Engineer: The target is a nitroreductase domain-containing protein from Actinomycetes.

Target sequence: MDDPLRTLAAIRATRVFAERPVPRRLVADLVDAARWTGSARNRQPWRFVSVTDPDLRRALARLGQYALPLATAPVALVLLSDSEAGHDTEFDLGRVCQTLVVAAHFAGLGSCPVSLYPEINAVEAAALTGHGHPWRAHHALALGWPGQRPRGRSAIPTGRKDLSDLFTER

Starting minibinder: GESGEAYINALREFLAQAKQYLAENADKMSPRKRREYELFIDVIEKRLAYAEANGGRPPPFKPYEEMKPYSDEDQALLQ

Analyst: None of these binders has been made or assayed; all structures and outcomes are predictions.

Engineer: What does A10V+Q17S do in the binder's first helix?

Analyst: Computed binding goes down sharply. A10 sits against target A127 and H131, and Q17 against target H133, but the variant has no reliable placement. Branched valine may crowd a space suited to alanine, though shortening Q17 could also matter.

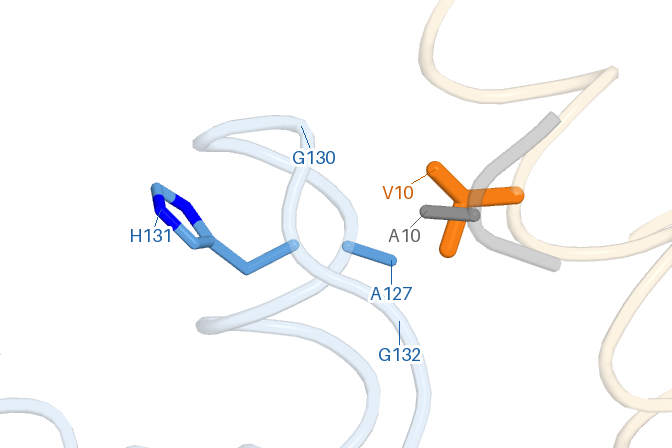
A10V near target A127 and H131, with the old side chain gray, the new one orange and target residues blue. These views use one predicted model apiece and draw its polar contacts as dashes; a bond that most other predictions lack is treated as absent in the text.

Engineer: What about F14V+L78G, in helices 1 and 4?

Analyst: It comes out far behind in the prediction. F14 spans target V123, A126, G132, H133 and R136, whereas valine, in a different pose, reaches only A127 and G130. Binder L78 merely grazes the target, so losing the broad ring is the likelier cause.

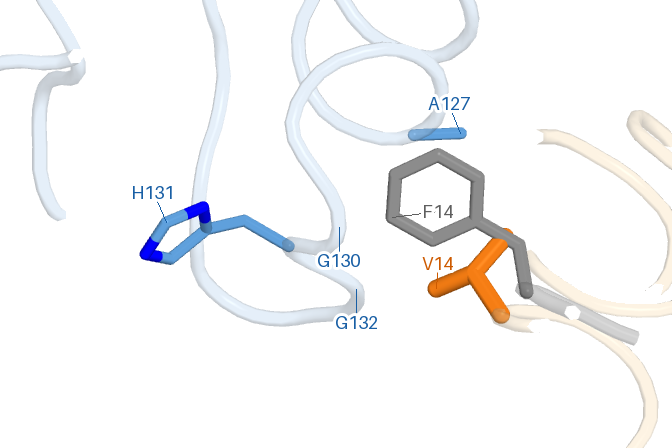
F14V near target A127 and G130, with the old binder overlaid on the new pose.

Engineer: And L11F+E13T, both in helix 1?

Analyst: That is expected to reduce affinity. Position 11 trades target A127 for E124 and L128, while position 13 loses a faint contact. The binder shifts and its Y7 stops packing against target E124 and A127, suggesting that the larger phenylalanine displaces the helix.

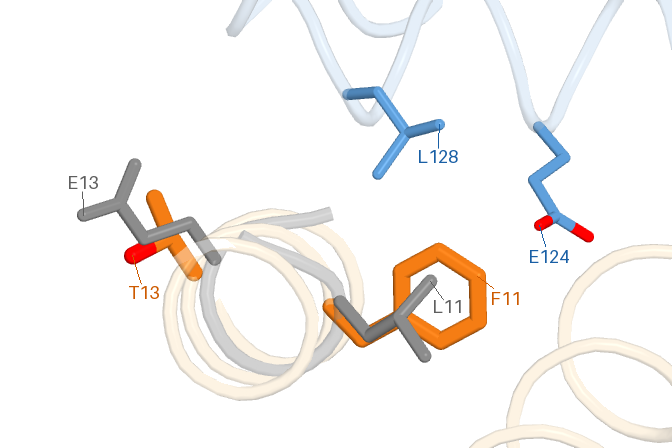
L11F+E13T with target E124 and L128, the old binder overlaid on the new pose.

Engineer: How does A10Y+F14H+R47Q fare?

Analyst: It is predicted to be severely damaging, with no dependable pose. It enlarges A10, makes position 14 more polar and removes the helix 2 charge that pairs with target E124. Any of these could contribute.

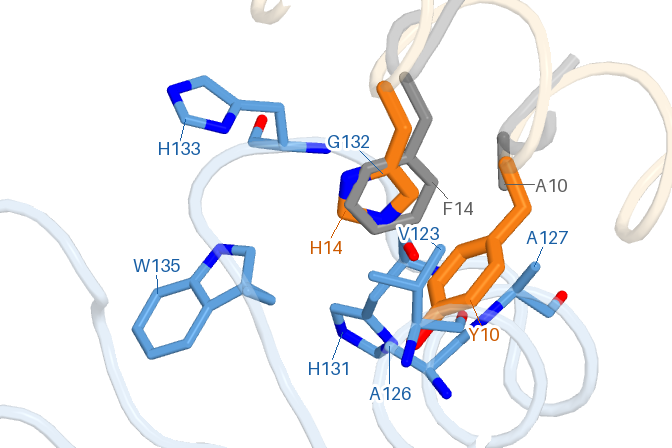
A10Y+F14H superimposed on the earlier pose, near target V123, A127 and H133.

Engineer: What happens with Y7F+F14M?

Analyst: Computed binding falls steeply, and the placement is uncertain. Phenylalanine lacks the hydroxyl that lets Y7, in helix 1, hydrogen-bond to target E124. Flexible methionine may also be a poor substitute for the flat ring of F14.

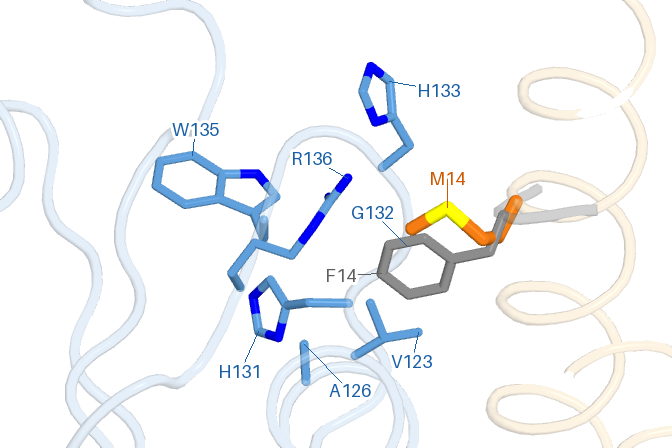
F14M superimposed on the earlier pose, near target V123, A126 and H133.

Engineer: Suppose the change is A10E+L11D.

Analyst: That is computed to be highly unfavorable, and no clear pose emerges. Both original side chains rest on target A127, whose methyl group would offer buried carboxylates little compensation for losing water.

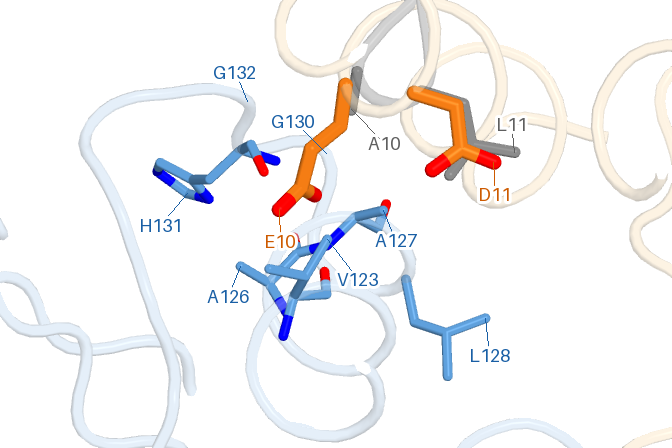
A10E+L11D superimposed on the earlier pose, around target A127.

Engineer: And A10L+R47M?

Analyst: The prediction puts it far behind, without a trustworthy placement. Leucine may be too large beside target A127 and H131, and methionine cannot keep the salt bridge to target E124.

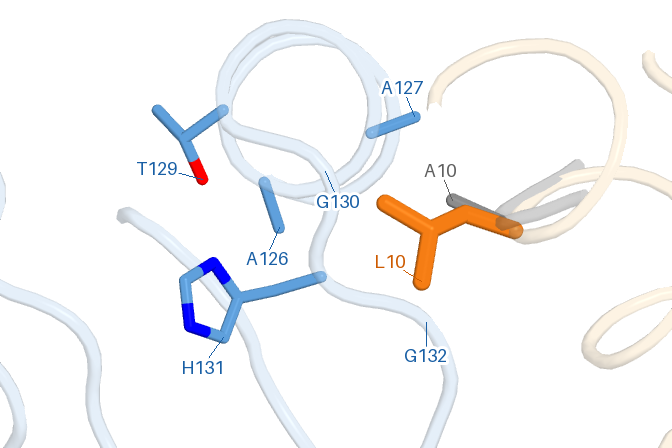
A10L superimposed on the earlier pose, near target A127, G130 and H131.

Engineer: What does A10I+I44E give?

Analyst: A large drop in computed binding, with the pose unresolved. Isoleucine adds branched bulk where alanine meets target A127. In helix 2, glutamate puts a charge where I44 brushes the hydrophobic target I120, so either change could hurt.

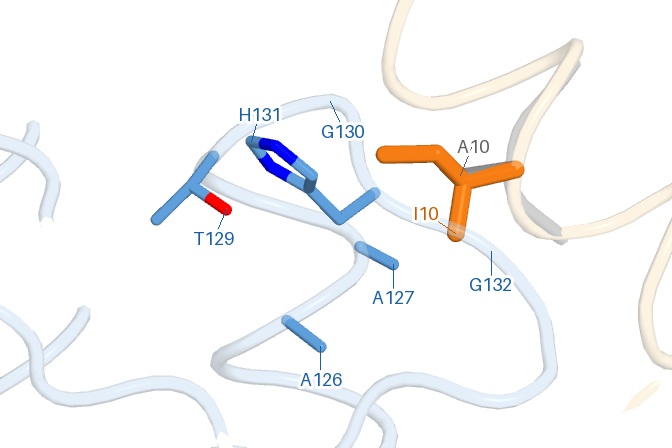
A10I superimposed on the earlier pose, near target A127 and H131.

Engineer: How about A10N with the loop change F61W?

Analyst: It is expected to reduce affinity greatly. N10 gains hydrogen bonds to the target backbone at A127 and G132, but W61 keeps only target R62, losing L63 and N121. The new bonds may not repay that loss and the cost of burying an amide.

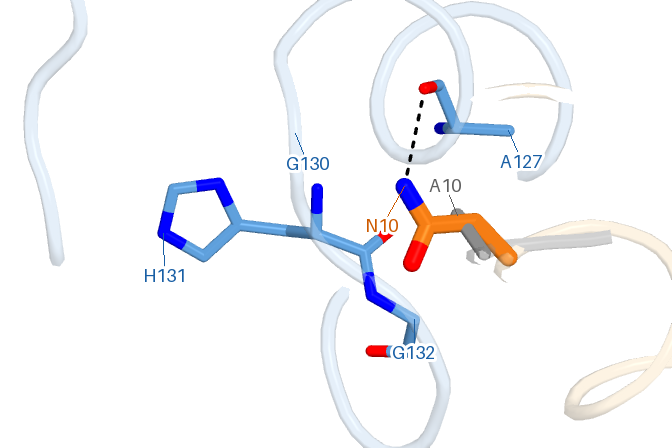
A10N beside target A127, H131 and G132.

Engineer: What about R47L+Y64H+D72P, across helices 2, 3 and 4?

Analyst: Computed binding goes up, and this becomes the working design. Y64 has no lasting contact, whereas H64 lies against target P118 and N121, hydrogen-bonding to N121 through both backbone and side chain. L47 gives up the salt bridge but still touches target E124, and P72 stays off the interface. The backbone of binder P59 also gains a hydrogen bond to target R62. A compact, polar histidine meeting an amide plausibly explains the gain, though no variant isolates it.

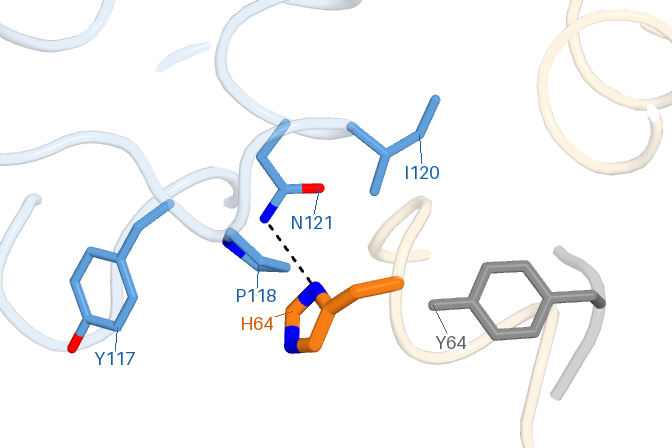
Y64H near target P118 and N121, with the old binder overlaid on the new pose.

Engineer: From that design, what does L11Y+P60L+Q79A do?

Analyst: It is predicted to be very damaging. Y11 hydrogen-bonds to target E124, but the binder shifts and its Y7 loses both that partner and target A127. Loop positions 60 and 79 make marginal contacts at most, so competition between the tyrosines seems the likelier problem.

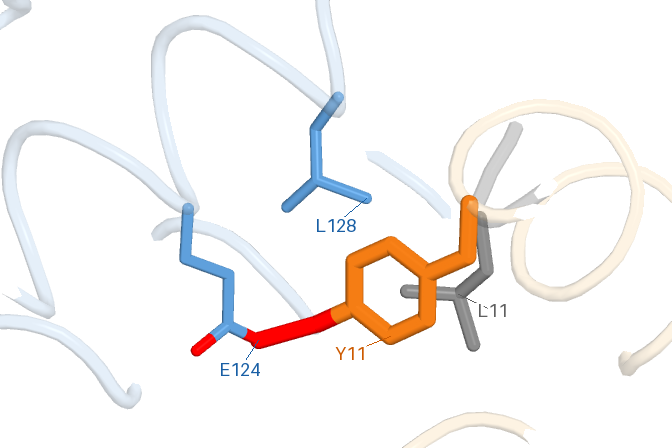
L11Y near target E124 and L128, with the old binder overlaid on the new pose.

Engineer: And L47Y+P63D?

Analyst: This comes out behind in the prediction. Y47 still meets target E124, but P63, in helix 3, nestles against target L63, I120 and E124, and aspartate holds none of them. Repulsion from E124 may contribute. The binder's P59 hydrogen bond also disappears.

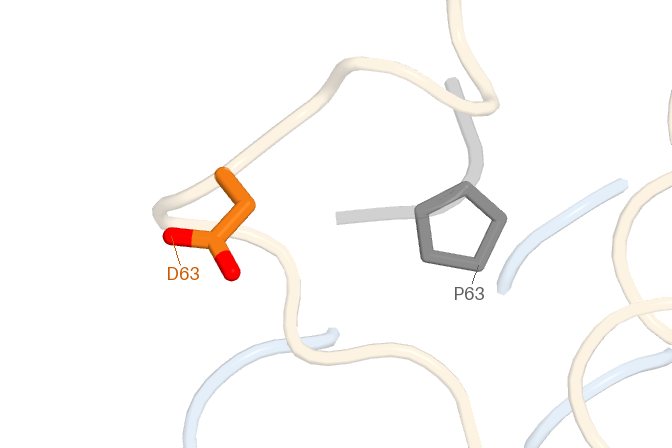
P63D, with the old binder overlaid on the new pose and no target residue near enough to draw.

Engineer: What is the result for A10M+F61V?

Analyst: Computed binding drops heavily, leaving no credible pose. In the working design F61 only skims target R62, which points toward methionine overfilling the space by target A127, G130 and H131.

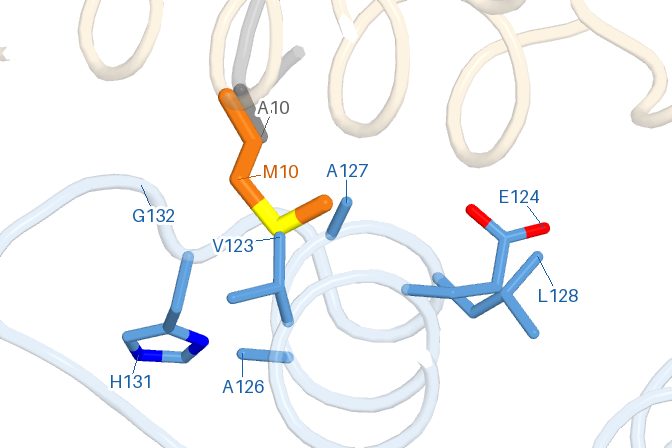
A10M superimposed on the earlier pose, near target A127 and H131.

Engineer: How does P59S+P63Q compare?

Analyst: It is computed to be unfavorable. S59 loses the backbone hydrogen bond to target R62, and Q63 touches target N121 in place of L63, I120 and E124. The rigid prolines may hold this stretch in a shape that fits.

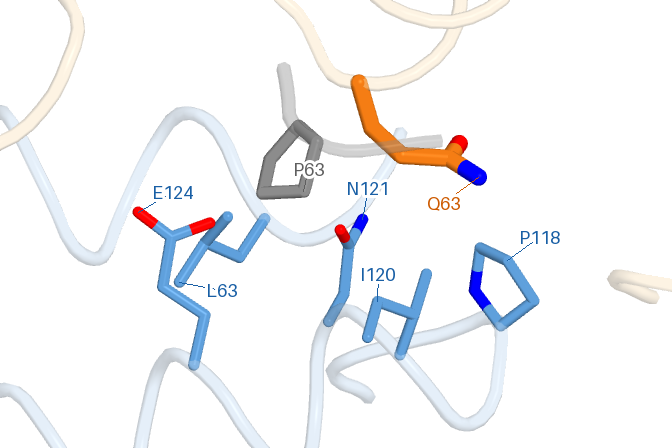
P63Q among target L63, I120, N121 and E124.

Engineer: What about L11F+F14N?

Analyst: Predicted affinity is much lower, and the binder's placement is unclear. Small, polar asparagine probably cannot cover target V123, A126 and A127 as F14 does, while F11 adds bulk nearby.

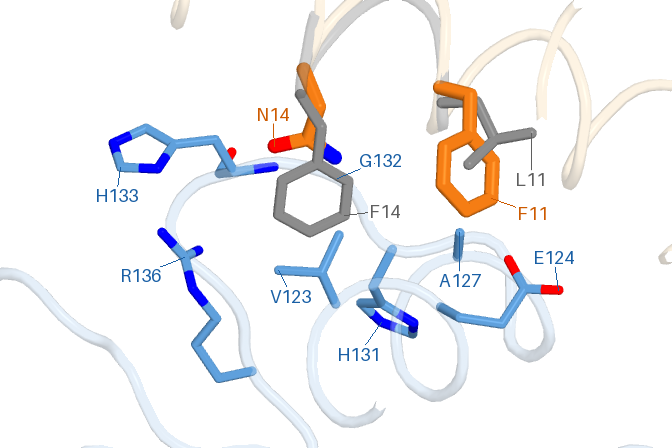
L11F+F14N superimposed on the earlier pose, near target V123, A127 and H133.

Engineer: And Y7F+L11F+H64N?

Analyst: It trails far behind in the prediction, with no reliable pose. F7 cannot hydrogen-bond to target E124, F11 may crowd target A127, and N64 replaces the ring lying against target P118 and N121. Their effects cannot be separated.

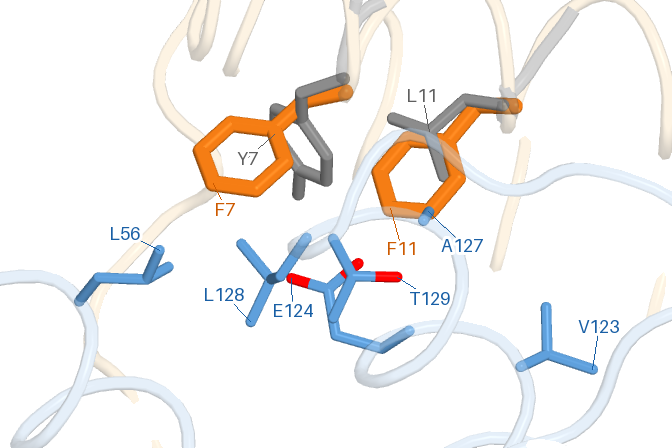
Y7F+L11F superimposed on the earlier pose, near target E124, A127 and L128.

Engineer: What does A10Y+E13Y do?

Analyst: It is computed to be strongly unfavorable, and the pose is uncertain. E13 only brushes target G132 and H133, so a large ring in the close quarters of binder position 10 is the more plausible culprit.

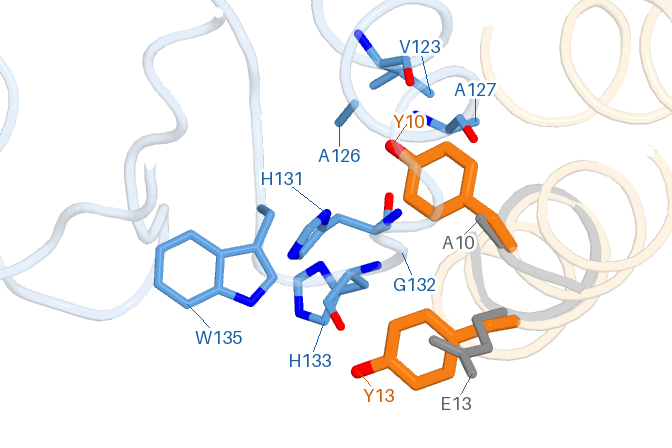
A10Y+E13Y superimposed on the earlier pose, near target A127, G132 and H133.

Engineer: How about Y7H+P60L?

Analyst: That is expected to enhance affinity, and both changes join the working design. Like tyrosine, H7 hydrogen-bonds to target E124 and rests against E124, A127 and L128. L60 loses proline's faint touch on target R62. These nearly unchanged contacts do not explain the gain.

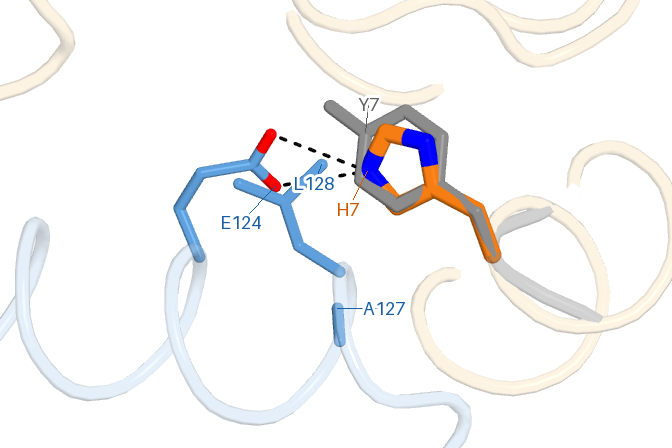
Y7H beside target E124, A127 and L128.

Engineer: Which design is best overall?

Analyst: The one carrying Y7H+R47L+P60L+Y64H+D72P. It comes out far ahead of the start in the prediction, with a confidently modelled interface.

Its sequence: GESGEAHINALREFLAQAKQYLAENADKMSPRKRREYELFIDVIEKLLAYAEANGGRPPLFKPHEEMKPYSPEDQALLQ

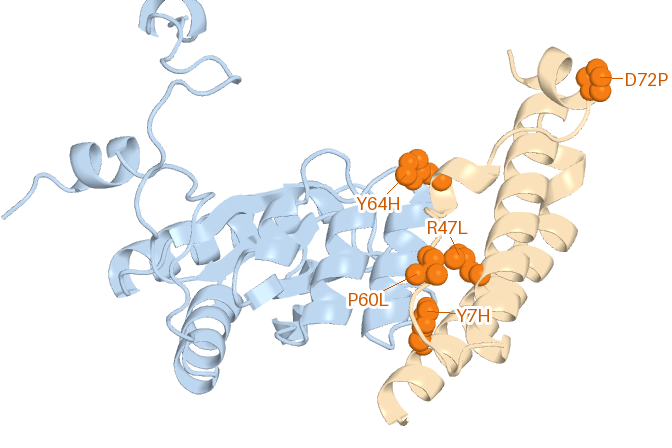
The whole final complex, with the target pale blue, the binder pale orange and side chains that differ from the start as orange spheres.

Engineer: So what does this target want from a binder?

Analyst: The predictions favor a first helix fitted closely against target residues 123 to 133. That means a hydrogen-bonding ring at binder position 7 for target E124, tiny alanine at 10 and leucine at 11 against target A127, and a broad phenylalanine at 14. Binder Q17 adds a hydrogen bond to target H133.

Elsewhere they favor hydrophobic binder residues F40, V43 and M67 around target I120, prolines at binder positions 59 and 63, and histidine at 64 for target N121. Leucine serves at 47, so a salt bridge there appears dispensable.

The predictions argue against enlarging binder A10, putting an aromatic ring or acid at 11, replacing F14 or P63, or removing the hydrogen-bond donor at 7. Every variant combines changes, so each of these preferences remains an inference.